# Shaping a minibinder against 6-carboxy-5,6,7,8-tetrahydropterin synthase

An arginine stands out on a helix of the target, 6-carboxy-5,6,7,8-tetrahydropterin synthase from Planctomycetota. It offers a binder both a charged tip and a long hydrocarbon stem, and beyond it the helix is rich in small residues, mostly alanines.

The target sequence is: MSSAPDPAPFSLEVEVEFAAAHAIVLMGERERLHGHNWRVVVSVAGDRLDGEELLCDFHAIERMLGAIVAPFRDGNLNETAPFDRVNPTAEAVARYIGAELAAALIRTTPTVHLEWVRVTEAPRCTAVVRLARAQRQQP

The starting design, a helical minibinder of 64 residues, is: DLIEELYTELTDEQKELILAFIAELRRMVEEAREAGDYGMATFYAWAVEASERGLAHYEEKQAQ

Predicted starting complex, target first:
């Protein structure tokens, strides 16, 4: 038996895309503003299915994720909170979306938890925020 | 139409769950900062803010 915590037996991945431009500071210099079709995938996980064999209402998760990214859609990230003050890297975007979704899940669907957020800003350029899990002893 | 109370209001149990989550997130901010993990400290701090905003919004609606 592994000493690392076992992953939850069930998970769902939910995806949203949005178009947005950004300019990041890289090596102390601000790059030119440019646009991407951002692809966001989140994984929510849990231990139990309900009486209809569902982990959760994934349409509700889709709606929450859509609401979180809606302010960015078709806009300039550098002009939209929090990226008007935080460098809008793919990592920072993933971190923000994850924080907002984790808060929404505890409020709406506390039987699942956020595992990770993946943000792809360009082909082959993906950032991931992974939530750490506490180590659990085996029974 | 009888709307289930679960759709339109937080129970005391749900409110306590959210408050416990916020307390845990605040602890994780401090632990991450002490460990020098400022990236995750920011994550937890943003989650605190989002959780508090959600709770405050819900309570505001209930007060009307």
């Amino acid at each position: 038996m592994s000493s690392a915590p076992d992953p939850a037996p069930f998970s769902l991945e939910v995806e949203v895309e949005f178009a947005a431009a950004h300019a990041i500071v890289l090596m102390g210099e601000r790059e030119r503003l440019h646009g991407h079709n951002w692809r966001v995938v989140v994984s929510v996980a849990g231990d139990r299915l309900d009486g209809e064999e569902l982990l959760c209402d994934f349409h509700a998760i889709e709606r929450m994720l859509g609401a979180i990214v809606a302010p960015f859609r078709d806009g300039n990230l550098n002009e939209t909170a929090p990226f008007d003050r935080v460098n809008p890297t793919a990592e920072a975007v993933a971190r923000y979306i994850g924080a907002e979704l984790a808060a929404a899940l505890i409020r709406t669907t506390p039987t699942v938890h956020l595992e990770w957020v993946r943000v792809t800003e360009a082909p082959r350029c993906t950032a991931v925020v992974r939530l750490a899990r506490a180590q659990r002893q085996q029974p | 139409d009888l709307i289930e109370e679960l759709y339109t209001e937080l129970t005391d149990e749900q409110k306590e769950l959210i408050l416990a989550f916020i307390a845990e997130l605040r602890r994780m901010v401090e632990e991450a900062r002490e460990a020098g993990d400022y990236g995750m400290a920011t994550f937890y701090a943003w989650a605190v803010e989002a959780s508090e905003r959600g709770l405050a919004h819900y309570e505001e609606k209930q007060a009307q």

All structures and binding outcomes here come from computation, and none has been measured.

That arginine is target R95, and binder T42, F43 and W46, all on helix 3, gather around it. Farther along, binder A47 and A50 rest on target A99 and E100, and binder R53 forms a salt bridge with E100. Binder helix 2 sets L17, I18 and F21 against the target stretch from A102 to P110.

Each round makes one or more replacements in the working design, the best binder so far, and is judged against it.

## Around target R95 and the neighboring strand

Round 1 changes T to E at position 42, and the variant is a poorer predicted binder. Binder T42 lies against target R95, so a glutamate looks like a natural partner for the positive charge. Yet the variant cannot be placed on the target with confidence, and there are no new contacts to explain why. The starting design stays.

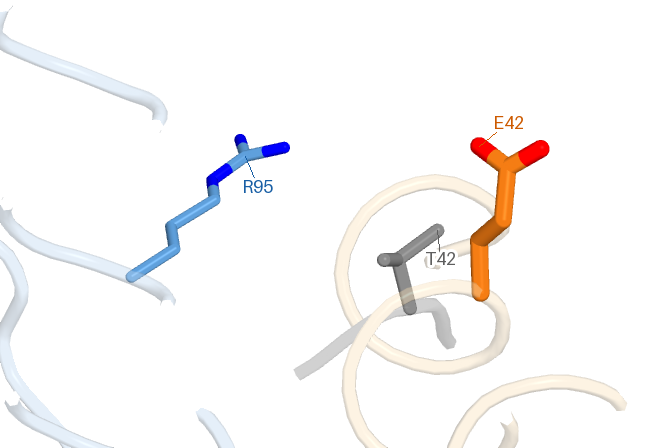
T to E at binder position 42 beside target R95, with the old side chain gray, the new one orange and target residues blue. Each close-up shows one of several predicted models, with close polar atoms joined by dashes; some don't hold up in repeat predictions, and the text doesn't count them.

Round 2 combines T to E at position 42 with S to L at position 51, giving a far poorer predicted binder. Binder S51, farther along helix 3, only grazes target A103. Leucine could in principle extend that contact, but no reliable binding arrangement emerges, and the pair is dropped.

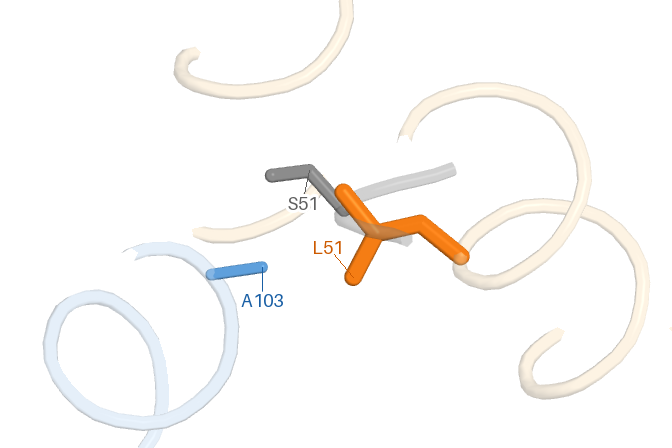
S to L at binder position 51, next to target A103.

In round 3, F to D at position 21 and F to L at position 43 make a much poorer predicted binder. Binder F21 covers target A102 and I106, while F43 lies between target R95, G98 and A99 on the helix and V129 and L131 on a strand. The variant's placement is uncertain. Putting a carboxylate against a nonpolar surface is a plausible cost, though the two replacements cannot be judged separately.

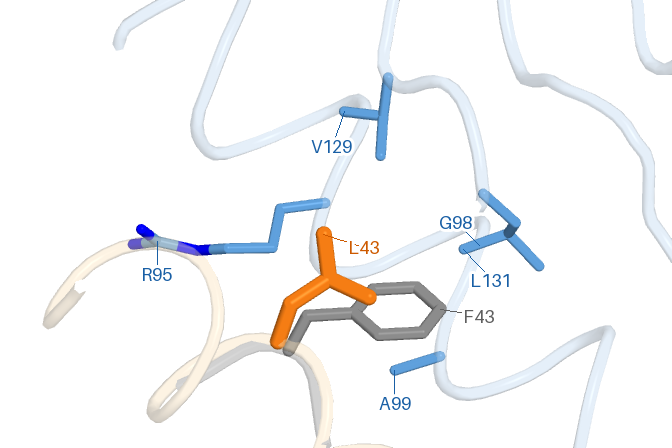
F to L at binder position 43, overlaid on the earlier design's pose among target R95, G98, A99, V129 and L131.

Round 4 tries F to H at position 43 alone, and the result is a far poorer predicted binder. Where phenylalanine bridges the target's helix and strand, histidine yields no dependable complex. It keeps a flat ring but adds nitrogens that need water or hydrogen-bond partners, which suggests that this hollow tolerates polarity badly.

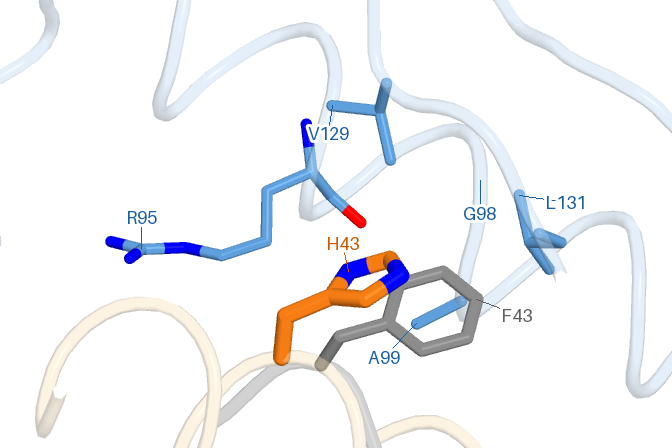
F to H at binder position 43, with target R95, G98, A99, V129 and L131.

Round 5 pairs L to F at position 17 with F to L at position 43. This is a much poorer predicted binder. Binder L17 sits against target I106 and P110, where a rigid ring might crowd, and leucine at 43 might fit the hollow awkwardly. Without a trustworthy structure for the variant, both remain guesses. The starting design is still the working design.

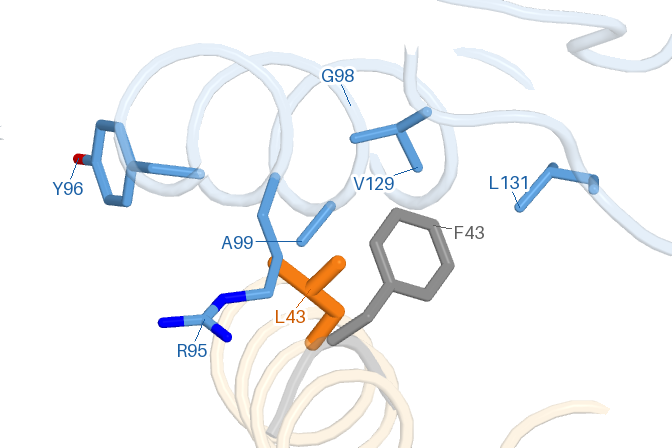
F to L at binder position 43, overlaid on the earlier design's pose near target R95, Y96, G98, A99, V129 and L131.

## The alanine-rich face of the target helix

Round 6 makes T to E at position 42 and A to I at position 47, producing a far better predicted binder. Binder A47 touches only target A99, whereas I47 also reaches A102, and binder E42 now forms a salt bridge with target R95. The whole binder shifts and helix 1 joins the interface: its L2 meets target I68, and its L6 meets target A104 and makes a backbone hydrogen bond with R107. Binder I18 loses touch with that arginine.

Since E42 alone is unfavorable in round 1, isoleucine is what turns the result around, possibly in cooperation with the glutamate. The target's alanines are short, so a larger nonpolar side chain probably fills room that they leave open. Both replacements enter the working design.

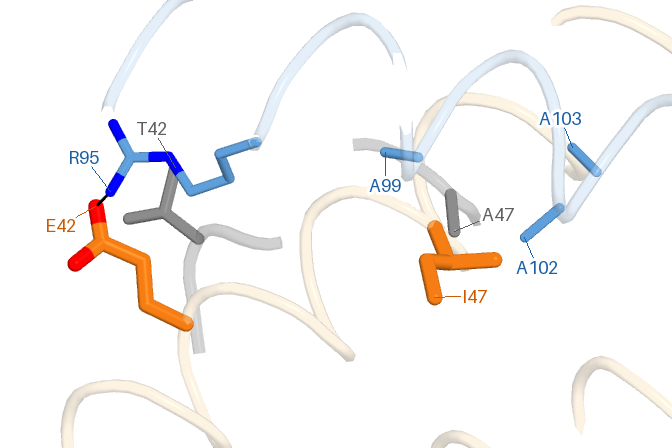
A to I at binder position 47 and T to E at position 42, with target R95, A99, A102 and A103.

With S to L at position 51, round 7 yields a better predicted binder. Serine only brushes target A103, but leucine settles against both A103 and I106, apparently extending the nonpolar face of helix 3. Binder I3 also gains target A103 and A104. The improvement comes even though binder A50 leaves target E100 and binder D1 moves close to that like charge.

L51 is kept. The same replacement belongs to a losing pair in round 2, so its value seems to depend on the setting that I47 provides.

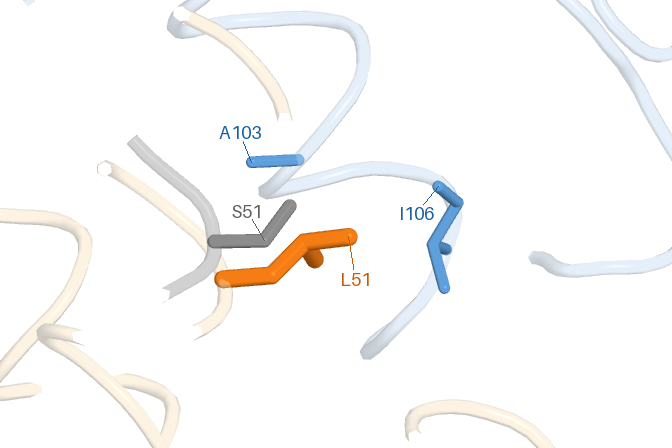
S to L at binder position 51, with target A103 and I106.

## Target R107 and the C-terminal tail

Round 8 introduces E to W at position 9 and M to F at position 28, and the variant is a far poorer predicted binder. Binder E9, in the loop after helix 1, has a backbone hydrogen bond with target R107. Binder M28, on helix 2, lies against A134 and Q135 in the target's tail. Either bulky ring could disturb these arrangements, but the modelled complex is too uncertain to say.

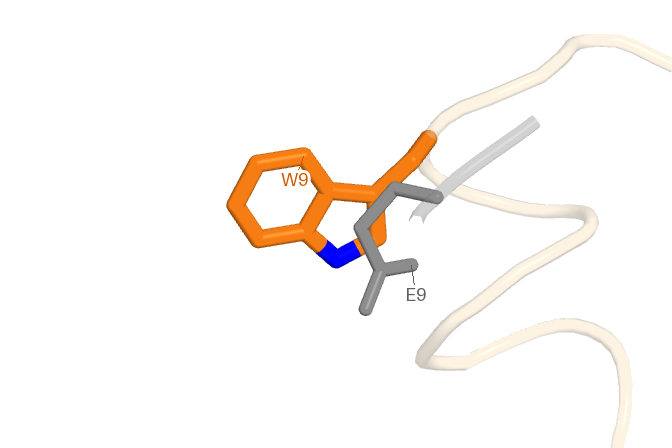
E to W at binder position 9, overlaid on the earlier design's pose, with no target residue near enough to draw.

Round 9, Y to F at position 7, leaves predicted binding about the same. Binder Y7, on helix 1, leans on target R107 and hydrogen-bonds to the backbone of target A103. Phenylalanine keeps the packing but lacks the hydroxyl for that bond, while binder I47 picks up A103. The bond may bring little net benefit, as is common when water can satisfy the same groups. The working design retains Y7.

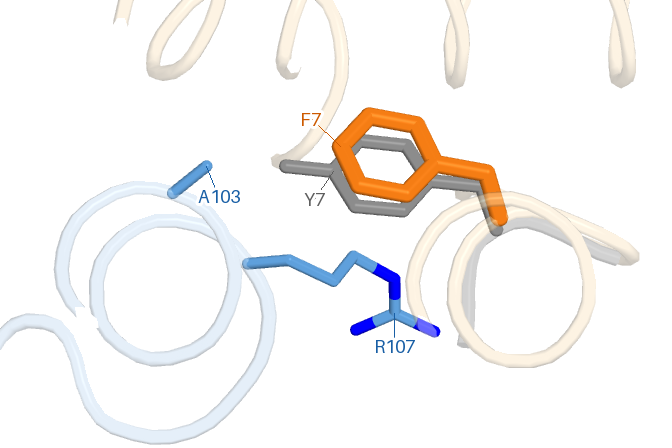
Y to F at binder position 7, beside target A103 and R107.

In round 10, E to D at position 9 and Y to F at position 44 give a much poorer predicted binder. Binder D9 loses the backbone hydrogen bond with target R107. On helix 3, Y44 has no consistent partner at this stage, and F44 merely skims target A134. Helix 1 also changes, with binder I3 leaving target A103 and A104, and binder D1 moving away from target E100.

The altered loop may loosen helix 1. Round 8 also casts suspicion on position 9, but neither round isolates it, and neither variant is kept.

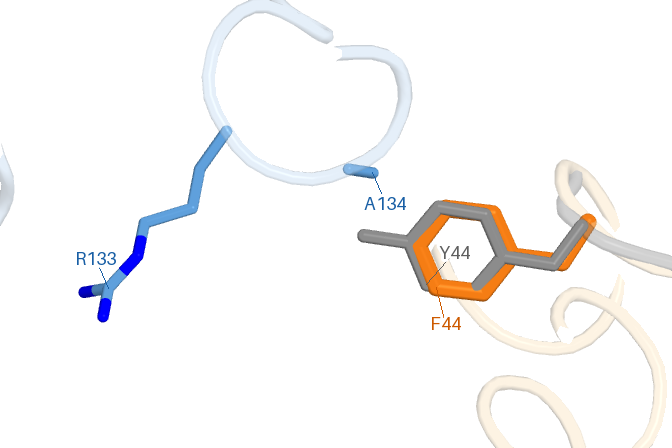
Y to F at binder position 44, near target R133 and A134.

## Between the target helix and strand

Round 11 brings F to Y at position 21 and M to Q at position 40, making a better predicted binder. In the working design, F21 touches target I106, Q135 and Q137, of which Y21 keeps only I106. On helix 3, binder M40 hardly reaches target R130, whereas Q40 hydrogen-bonds to its backbone. Binder Q14, L17 and F43 gain contact with target R107, I106 and R130, respectively.

An amide suits the exposed backbone of a strand, but the gain could also come from the tyrosine or the wider repacking. Both replacements are carried forward.

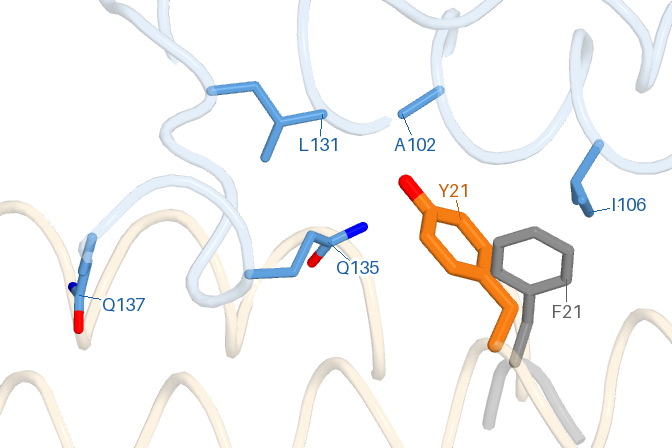
F to Y at binder position 21, with target A102, I106, L131, Q135 and Q137.

Round 12 changes F to V at position 43, and the variant is about as good a predicted binder. Valine holds on to target V129 and L131 but gives up R95, G98, A99 and R130. The other contacts gained in round 11 disappear too, including the Q40 hydrogen bond, while binder Y21 and L51 gain target Q135 and I106.

A ring is evidently dispensable in this design. Set beside histidine, valine suggests that nonpolar character matters more than size, although the two are tested in different backgrounds. F43 stays.

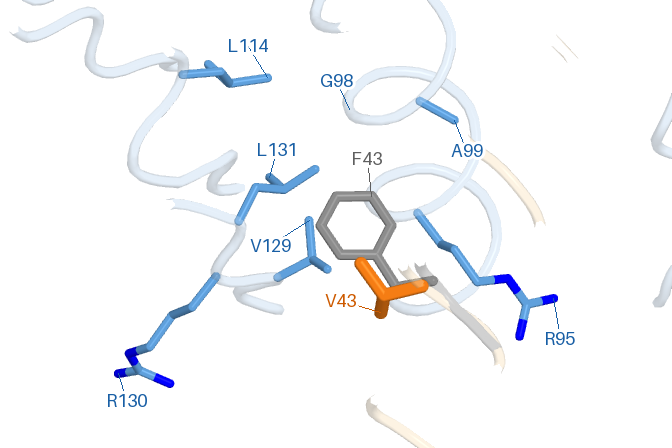
F to V at binder position 43, among target R95, G98, A99, L114, V129, R130 and L131.

After L to V at position 51 in round 13, predicted binding is essentially unchanged. Both side chains rest on target A103, and the only contact lost is between binder Q14 and target R107. A smaller nonpolar group seems sufficient here. The working design keeps L51.

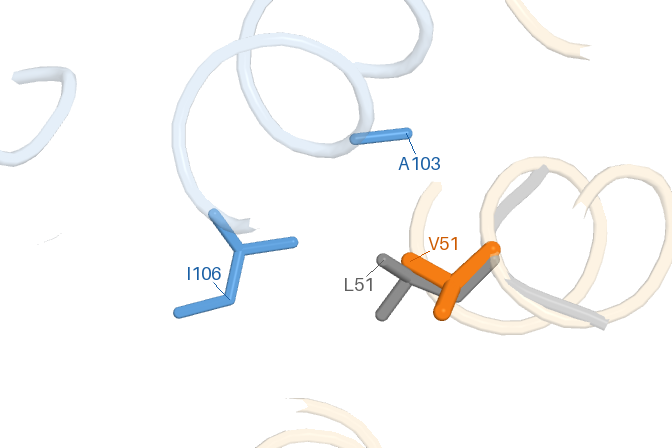
L to V at binder position 51, with target A103 and I106.

Round 14 tests E to H at position 24 with I to M at position 47, and a poorer predicted binder results. Binder E24, on helix 2, has only a glancing contact with target Q135, and H24 has no lasting one. Binder M47 keeps target A99 and A102 but misses L131, which I47 now reaches. Binder L51 regains target I106, while I3, Y7 and Q14 each lose a contact with the target helix.

Flexible methionine may fill this space less well than branched isoleucine, though the histidine could contribute. The pair is set aside.

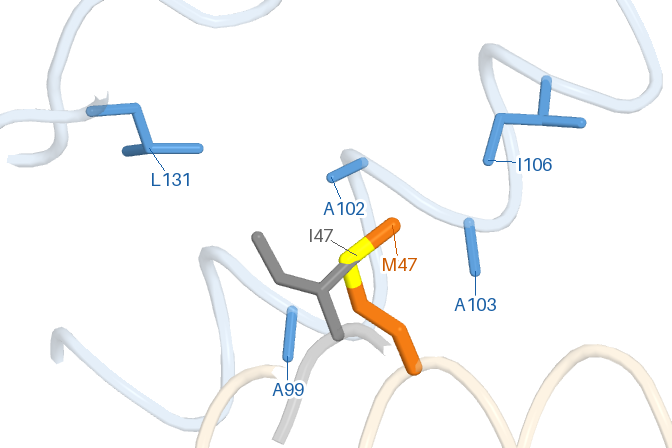
I to M at binder position 47, with target A99, A102, A103, I106 and L131.

## The polar rim and the hollow beside it

Round 15 makes Y to F at position 7 and E to T at position 42, giving a comparable predicted binder. The hydrogen bond to target A103 and the salt bridge to target R95 both vanish, yet binder F7 still lies on target R107 and binder T42 on R95. Some packing shifts elsewhere. The salt bridge therefore appears to add little, which supports I47 as the main source of the gain in round 6. The working design is unchanged.

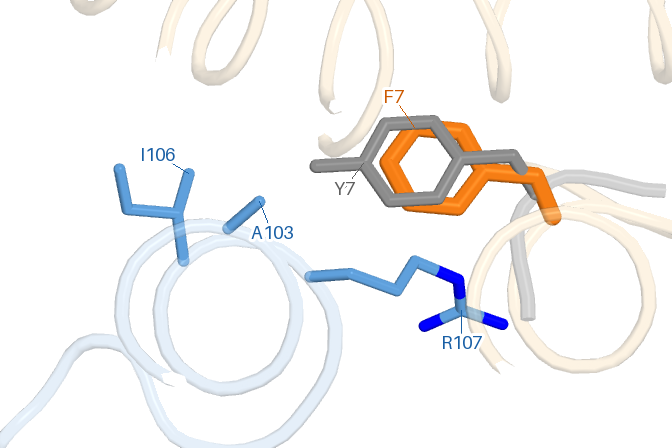
Y to F at binder position 7, near target A103, I106 and R107.

In round 16, M to L at position 28 and Q to D at position 40 produce neither a better nor a poorer predicted binder. Binder M28 now just grazes target A132, whereas L28 rests on A134. Binder D40 loses the hydrogen bond to the backbone of target R130 and finds no steady substitute. Either that bond is worth little or the new packing offsets its loss. Neither replacement is adopted.

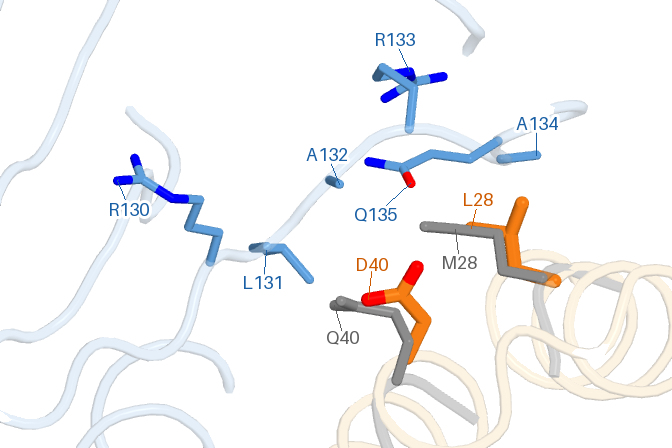
Q to D at binder position 40 and M to L at position 28, along target R130 through Q135.

Round 17 combines F to D at position 43 with L to R at position 51, and this is a far poorer predicted binder. Binder F43 fills the hollow between helix and strand, and L51 covers target A103. With both positions charged, no convincing complex emerges. Stripping water from charges to press them against largely nonpolar surfaces is the likely cost, though each replacement's share is unknown.

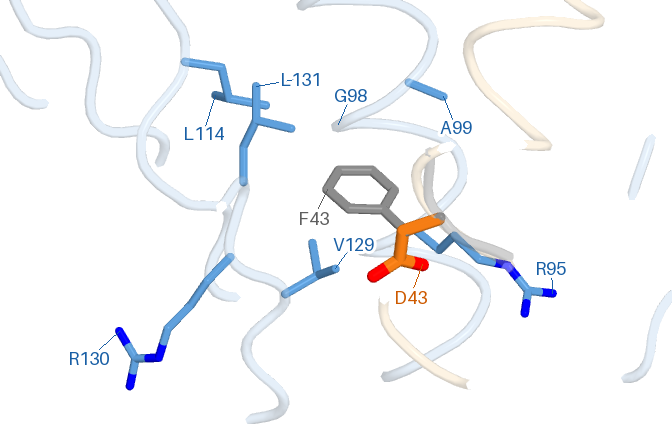
F to D at binder position 43, overlaid on the earlier design's pose among target R95, G98, A99, L114, V129, R130 and L131.

## The interface as a whole

The working design from round 11 is the best overall, a far better predicted binder than the start, with a confidently modelled interface. It carries the new residues Y21, Q40, E42, I47 and L51.

Its sequence is: DLIEELYTELTDEQKELILAYIAELRRMVEEAREAGDYGQAEFYAWIVEALERGLAHYEEKQAQ

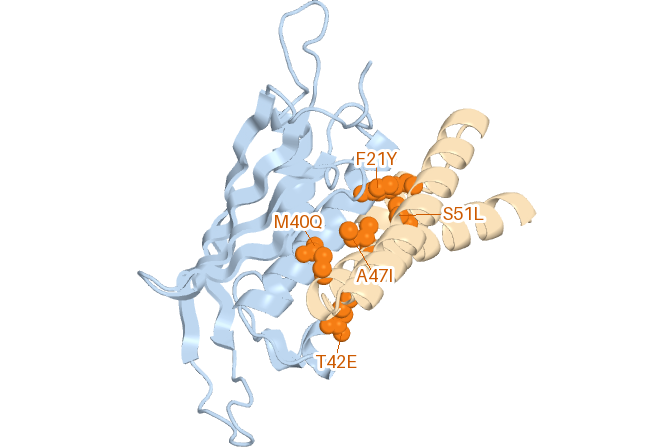
The final complex, with the target pale blue, the binder pale orange and the side chains that differ from the start as orange spheres.

The predictions favor a nonpolar ridge on binder helix 3, laid along the target's small helical residues. Isoleucine is the preferred side chain among those tried at position 47, where it reaches target A99, A102 and L131. With it in place, leucine or valine suits position 51, and phenylalanine or valine suits position 43. Binder W46 covers target P82, V86, R95 and Y96, and binder R53 pairs with target E100, though neither is tested by replacement.

Beside that ridge, the favored designs bring binder L2, I3 and L6 onto the target's helices, keep an aromatic ring at position 7 against target R107, and cover target I106 from helix 2. Retaining E9 and its backbone hydrogen bond is prudent, although the evidence comes only from paired replacements. The polar bonds made by the side chains at binder positions 7, 40 and 42 appear more negotiable.

The predictions argue against histidine at position 43, against charging positions 43 and 51 together and, more tentatively, against aspartate at 21 or methionine at 47. They favor filling the space over the target's alanines ahead of adding a charged partner for its R95.